Researcher: The starting design is a 70-residue minibinder against the bacterial protein ElaA.

Target sequence: MNWSLKPWSELSTDELYELLALRAEVFVVEQTCPFQDLDGLDRQEGVWHLLGWQEGKLAAYARLMAPGISDEQGSAIGRVVTSPARRGAGLGHQLLEEAVRHCRARWPDHSIWLGAQAHLQGFYGQHGFVTEGEGYIEDDIPHIGMRRG

Starting binder: NLRSEELERIREAAYEQALEYLEKLKELRRQGRDQYPDYLDGGPEAYDREAFRELYEFYYDYYYRRVFRR

How does it sit?

Modeller: The binder's loop, from Arg33 to Asp38, lies against the target's Glu30, Val80 and the stretch from Arg87 to His93. Its first helix touches the target's His119 and Pro142, while its second runs past Ala118 to Gly122 and Glu134 to Ile137. Every structure and binding effect here is computed, and none is measured. We compare each variant with the parent, the best design so far.

Researcher: Take L40N/E54T. In the loop, Leu40 grazes the target's Gln126. In the second helix, Glu54 contacts target Gln121 and hydrogen-bonds to the Gly122 backbone. Is the variant a stronger or weaker predicted binder?

Modeller: Neither, so the parent stays. Asn40 brushes target His93, and Thr54 keeps Gln121 while bonding to the Ala118 backbone. One backbone bond may simply replace another.

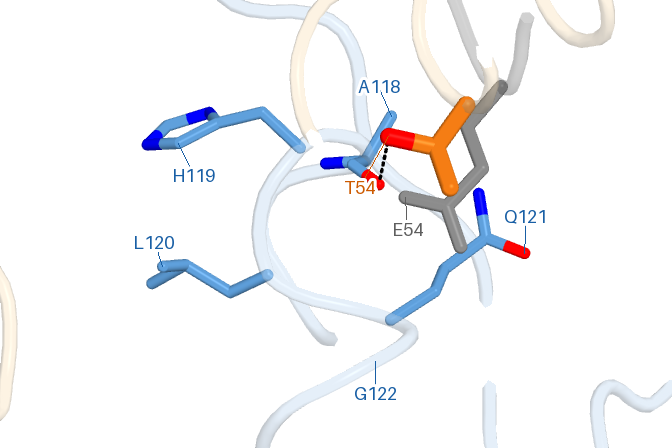
E54T near target Ala118, Gln121 and Gly122, with the old side chain gray, the new one orange and target residues blue. The close-ups each come from a single predicted structure, whose polar contacts are dashed; some don't hold up in repeat predictions, and the text doesn't count them.

Researcher: Y21R/Y62R replaces a tyrosine in each helix, resting on the target's Pro142 and Ile137 respectively. Does the model bind more tightly or more loosely?

Modeller: More loosely. Arg62 still meets Ile137, but Arg21 only skims Pro142 and its neighbours, and binder Arg65 loses its bond to the target's Gly135 backbone. A flexible, charged chain probably covers proline less well than a ring does.

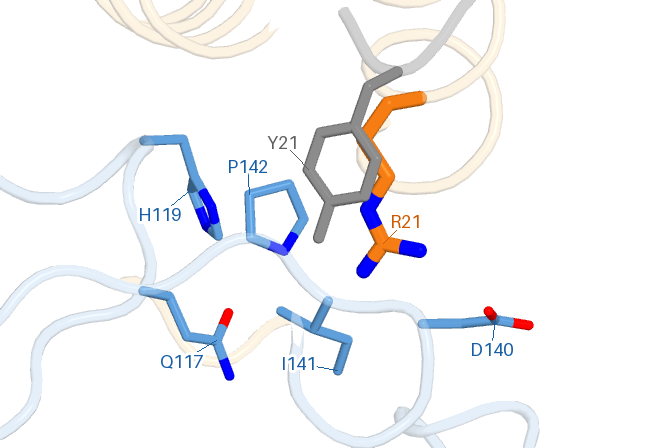
Y21R beside target Asp140, Ile141 and Pro142.

Researcher: In L25H/Y36M, first-helix Leu25 touches the target's His119. Loop Tyr36 lies against target Val80, Leu120 and Phe123 and bonds to the Val80 backbone. Is the target predicted to be held more firmly?

Modeller: No, less firmly. His25 keeps His119. Met36 reaches target Val81 and Thr82 but loses Phe123 and the hydrogen bond. That hydrophobic patch may prefer a ring, though either mutation could be responsible.

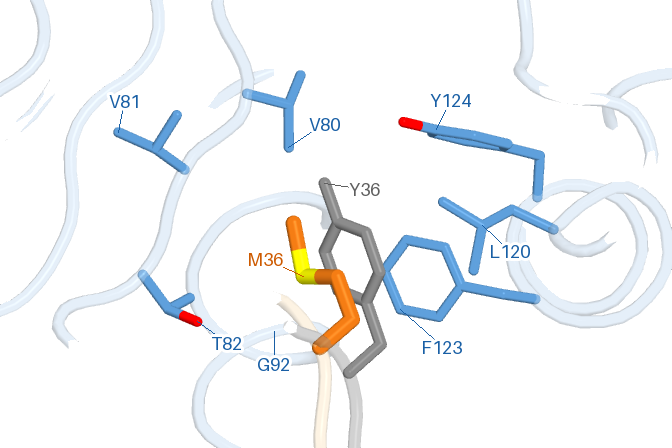
Y36M among target Val80, Thr82, Leu120 and Phe123.

Researcher: For L28K/Q35S, first-helix Leu28 is just in reach of the target's Glu30. Loop Gln35 contacts target Val26, Val81 and Arg87, and its backbone bonds to Thr82. Would predicted binding be worse or better?

Modeller: Neither. Lys28 forms a salt bridge with Glu30 and binder Tyr39 picks up target Leu120, while Ser35 has no lasting contact. The gains and losses may cancel.

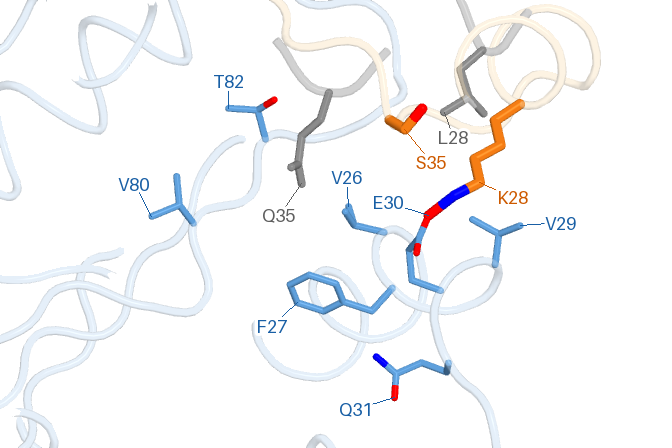
L28K and Q35S near target Val26, Glu30 and Thr82.

Researcher: E57R changes a second-helix residue with no stable target contact. Is that a stronger or weaker binder in the model?

Modeller: It is equivalent. Arg57 finds no partner either, which probably explains why reversing the charge matters so little.

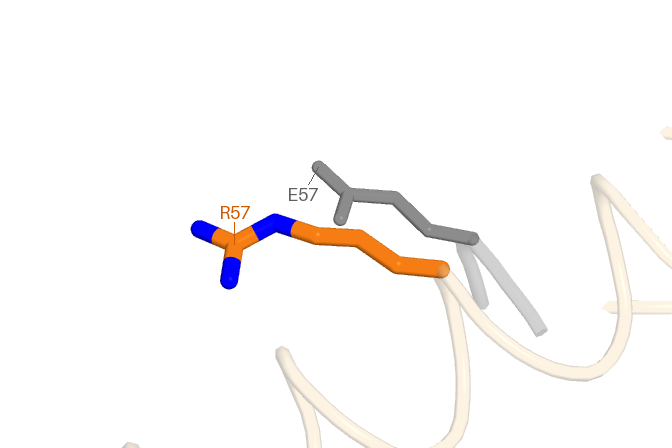
E57R, with no target residue close enough to draw.

Researcher: L25Y/Y47H changes Leu25, against the target's His119, and second-helix Tyr47, which grazes target His119 and Leu120. Is predicted binding tighter or looser?

Modeller: Looser. Both new residues keep much the same contacts, so these offer no clear explanation.

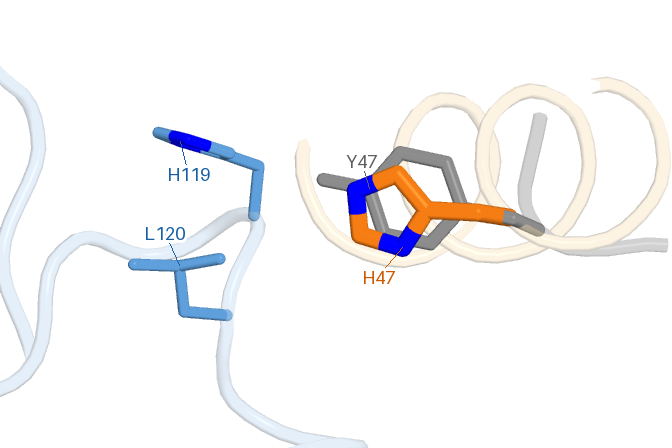
Y47H near target His119 and Leu120.

Researcher: L25D/Q35E puts acids in place of Leu25, on the target's His119, and Gln35, by target Val26, Val81 and Arg87. Is the modelled hold firmer?

Modeller: No, less firm. Asp25 hardly reaches His119, and Glu35 has no consistent partner. A short, charged side chain probably replaces leucine's packing poorly, though both mutations lose contact.

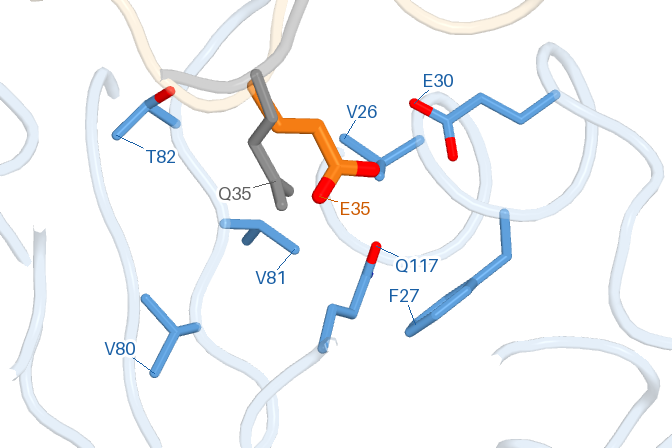
Q35E near target Val26, Glu30, Val81 and Thr82.

Researcher: Now F58L alone. Phe58, in the second helix, covers the target's Ala118, Gly135, Tyr136, Ile137 and Pro142. Would the prediction be worse or better?

Modeller: Worse. Leu58 retains only Gly135 and Pro142, although binder Tyr21 and Tyr59 gain contacts. Branched leucine may fit this surface awkwardly.

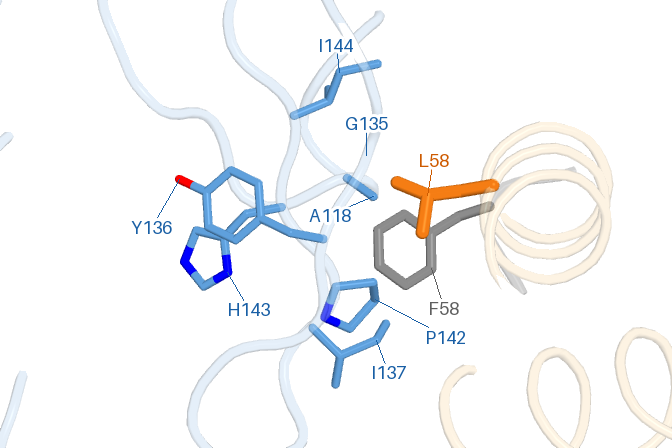
F58L facing target Ala118, Gly135, Ile137 and Pro142.

Researcher: D38W/F58M changes that phenylalanine along with loop Asp38, which lies on the target's Gly88 and Gly90 and hydrogen-bonds with Gly90, Leu91 and His93. Is it a stronger or weaker predicted binder?

Modeller: Far weaker, and its placement is too uncertain to read contacts from. A small carboxylate suits the exposed backbone amides where a helix begins, as the target's does here. Tryptophan plausibly cannot fill that role, but Met58 may share the blame.

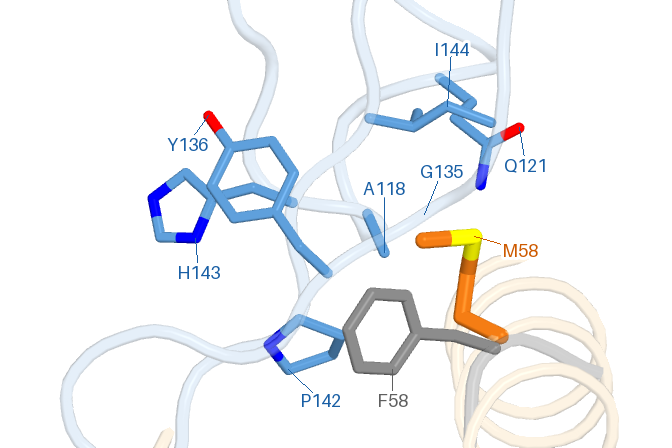
F58M near target Ala118, Gly135, Tyr136 and Pro142.

Researcher: In L40S/Y62W, Leu40 skims the target's Gln126 and Tyr62 rests on target Ile137. Does the model bind more tightly or more loosely?

Modeller: About equally. Ser40 makes no steady contact, and Trp62 spreads onto target Tyr136. Binder Gln35 gains contacts, but Arg65 loses its bond to target Gly135. The bigger ring seems to bring no net benefit.

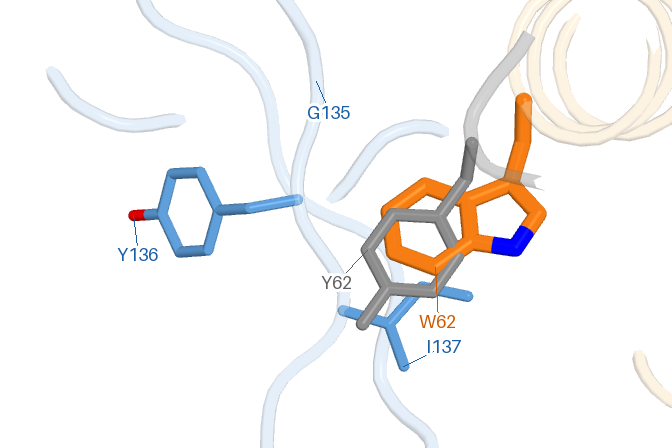
Y62W beside target Gly135, Tyr136 and Ile137.

Researcher: What about R33L? Loop Arg33 lies against the target's Glu30 and bonds to the Val29 and Glu30 backbone, while its own backbone bonds to target Arg87. Is the predicted grip firmer?

Modeller: No, just as firm. Leu33 keeps the Glu30 packing and the Arg87 bond, so arginine's side-chain hydrogen bonds appear dispensable.

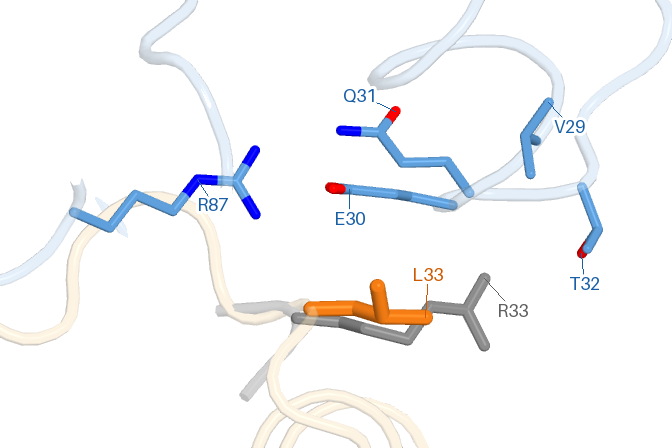
R33L near target Val29, Glu30 and Arg87.

Researcher: E54M/Y59V changes Glu54, at the target's Gln121 and Gly122, and second-helix Tyr59, on target Pro142. Would modelled binding be worse or better?

Modeller: Worse. Met54 touches target His119 and Gln121 without the backbone bond, and Val59 loses steady contact. Binder Tyr62 and Arg65 also let go of target Ile137 and Gly135. Valine may be too short to support this part of the interface.

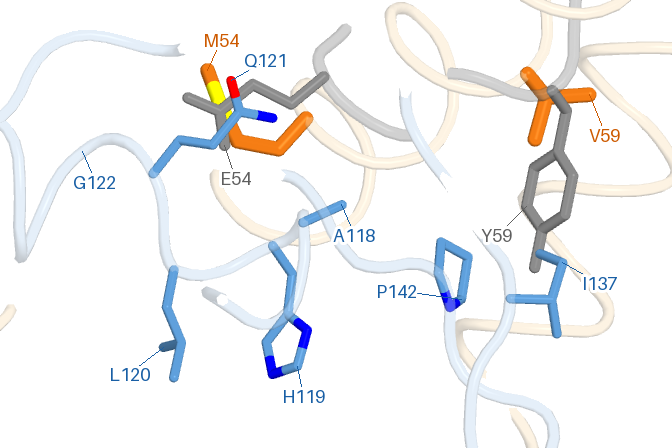
E54M and Y59V near target His119, Gln121, Ile137 and Pro142.

Researcher: For Y39H/F58A, loop Tyr39 brushes the target's His93 and Gln126, and Phe58 spans the target surface from Ala118 to Pro142. Is this a stronger or weaker predicted binder?

Modeller: Stronger, and it becomes the parent. His39 has no stable contact and Ala58 touches only lightly. However, binder Tyr21, Leu55 and Tyr59 gain packing on target Ile141, Pro142 and Ile137 respectively, though Glu54 loses its backbone bond. Alanine may let the helices settle closer in a way leucine does not, but its effect cannot be separated from that of His39.

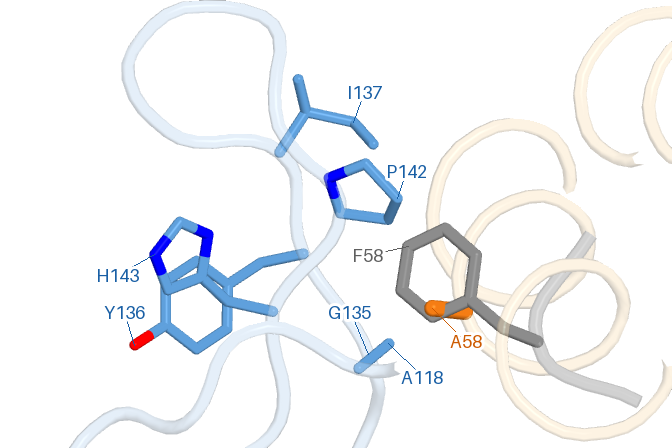
F58A facing target Ala118, Gly135, Tyr136 and Pro142.

Researcher: Next is Y59F/D61Y. In this parent, Tyr59 rests on the target's Ile137 and Pro142. Asp61, on the same helix, contacts target Glu134 and Gly135 and bonds to the Gly135 backbone. Is predicted binding tighter or looser?

Modeller: Much looser. Phe59 preserves its packing, whereas Tyr61 keeps only Glu134. That points toward the lost backbone bond and added bulk at 61, although Tyr59's hydroxyl could matter too.

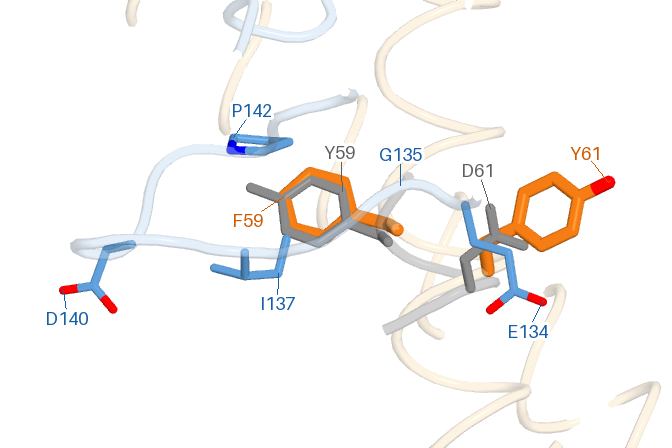
Y59F and D61Y near target Glu134, Gly135, Ile137 and Pro142.

Researcher: H39D changes only the loop histidine, which lacks a steady partner. Is the target held more firmly in the model?

Modeller: Yes, more firmly, and this is the new parent. Asp39 hydrogen-bonds to the target's His93. The gain belongs to this mutation, probably because a carboxylate is a good acceptor for histidine.

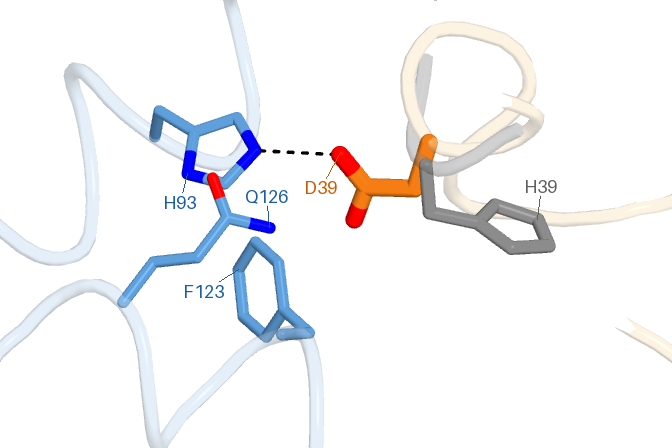
H39D near target His93, Phe123 and Gln126.

Researcher: In E54F/Y62L, Glu54 touches the target's Gln121 and Tyr62 its Ile137. Would predicted binding be worse or better?

Modeller: Far worse. Both replacements keep those partners, but binder Tyr21, Gln35 and Tyr36 lose contact with target Pro142, Arg87 and Gly92 respectively. A bulky hydrophobe at 54 may shift the whole binder, though Leu62 is not ruled out.

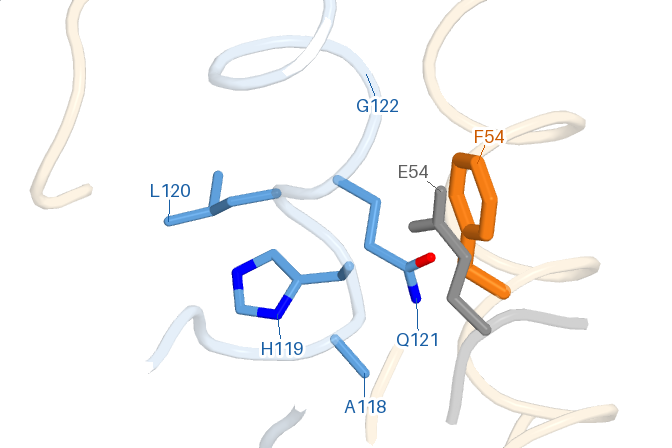
E54F beside target His119, Gln121 and Gly122.

Researcher: K24R/Y62E changes first-helix Lys24, which has no lasting target contact, and Tyr62, on the target's Ile137. Is the modelled binder stronger or weaker?

Modeller: Stronger, so both mutations carry forward. Arg24 bonds to the backbone of target Gln31. Glu62 still lies against Ile137 and now bonds to its backbone too. Arginine can donate to a carbonyl and glutamate can accept from an amide, so either may supply the gain.

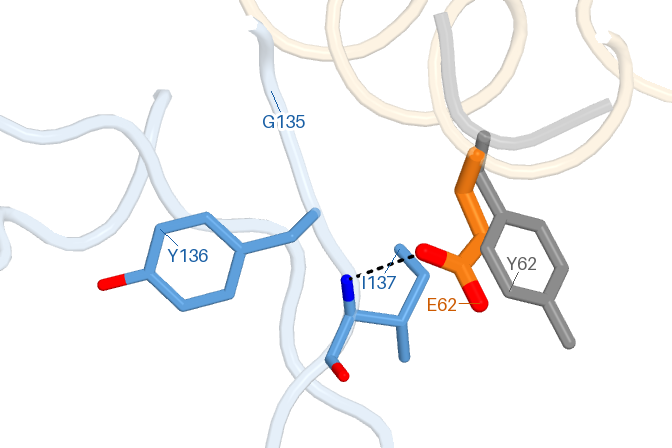
Y62E beside target Gly135, Tyr136 and Ile137.

Researcher: For Y36F/E54D, Tyr36 now sits against the target's Gly92, Leu120 and Phe123, and Glu54 against its Gln121. Is predicted binding tighter or looser?

Modeller: About the same, so the parent stays. Phe36 and Asp54 keep those contacts. At 36 the ring seems to matter more than the hydroxyl.

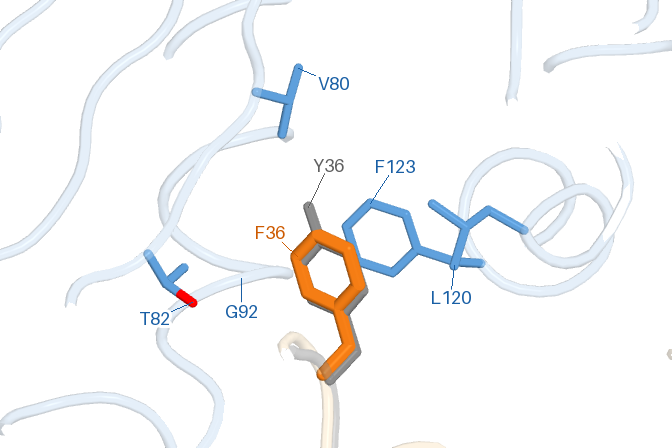
Y36F among target Gly92, Leu120 and Phe123.

Researcher: Which design is best overall?

Modeller: The one carrying K24R/Y39D/F58A/Y62E relative to the start. It is predicted to bind far better than the starting design, with a confidently modelled interface.

Final binder: NLRSEELERIREAAYEQALEYLERLKELRRQGRDQYPDDLDGGPEAYDREAFRELYEAYYDEYYRRVFRR

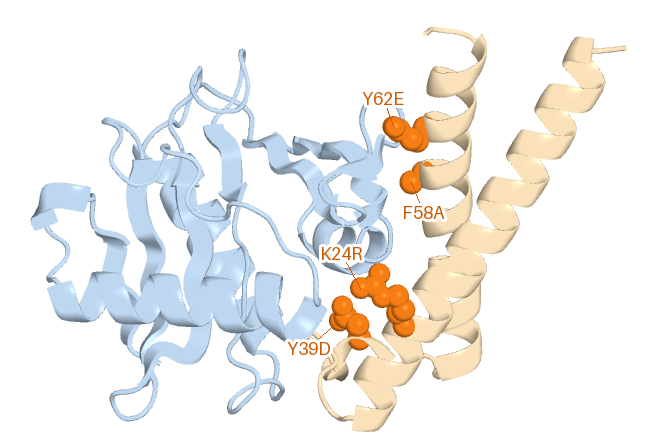
The final complex, with the target pale blue, the binder pale orange and side chains that differ from the start as orange spheres.

Researcher: What does this target want from a binder?

Modeller: The predictions favor hydrophobic packing bordered by well-placed hydrogen bonds, though most of the evidence comes from paired mutations. They favor binder rings at 21 and 59 over the target's Pro142, a ring at 36 against target Leu120 and Phe123, and leucine at 25 on target His119. Alanine at 58 leaves room for that packing.

For polar contacts, they favor aspartate at 38 for the target's glycine-rich loop and, most clearly, at 39 for target His93. Binder Asp61, Glu62 and Arg24 bond to the target backbone at Gly135, Ile137 and Gln31, while Arg65 and Arg69 pair with target Glu134. Positions 33, 40 and 57 tolerate the changes tried.

The predictions argue against leucine at 58 and, less directly, against bulky side chains at 38, 54 or 61, replacing Leu25, or removing the rings at 21, 36 and 59.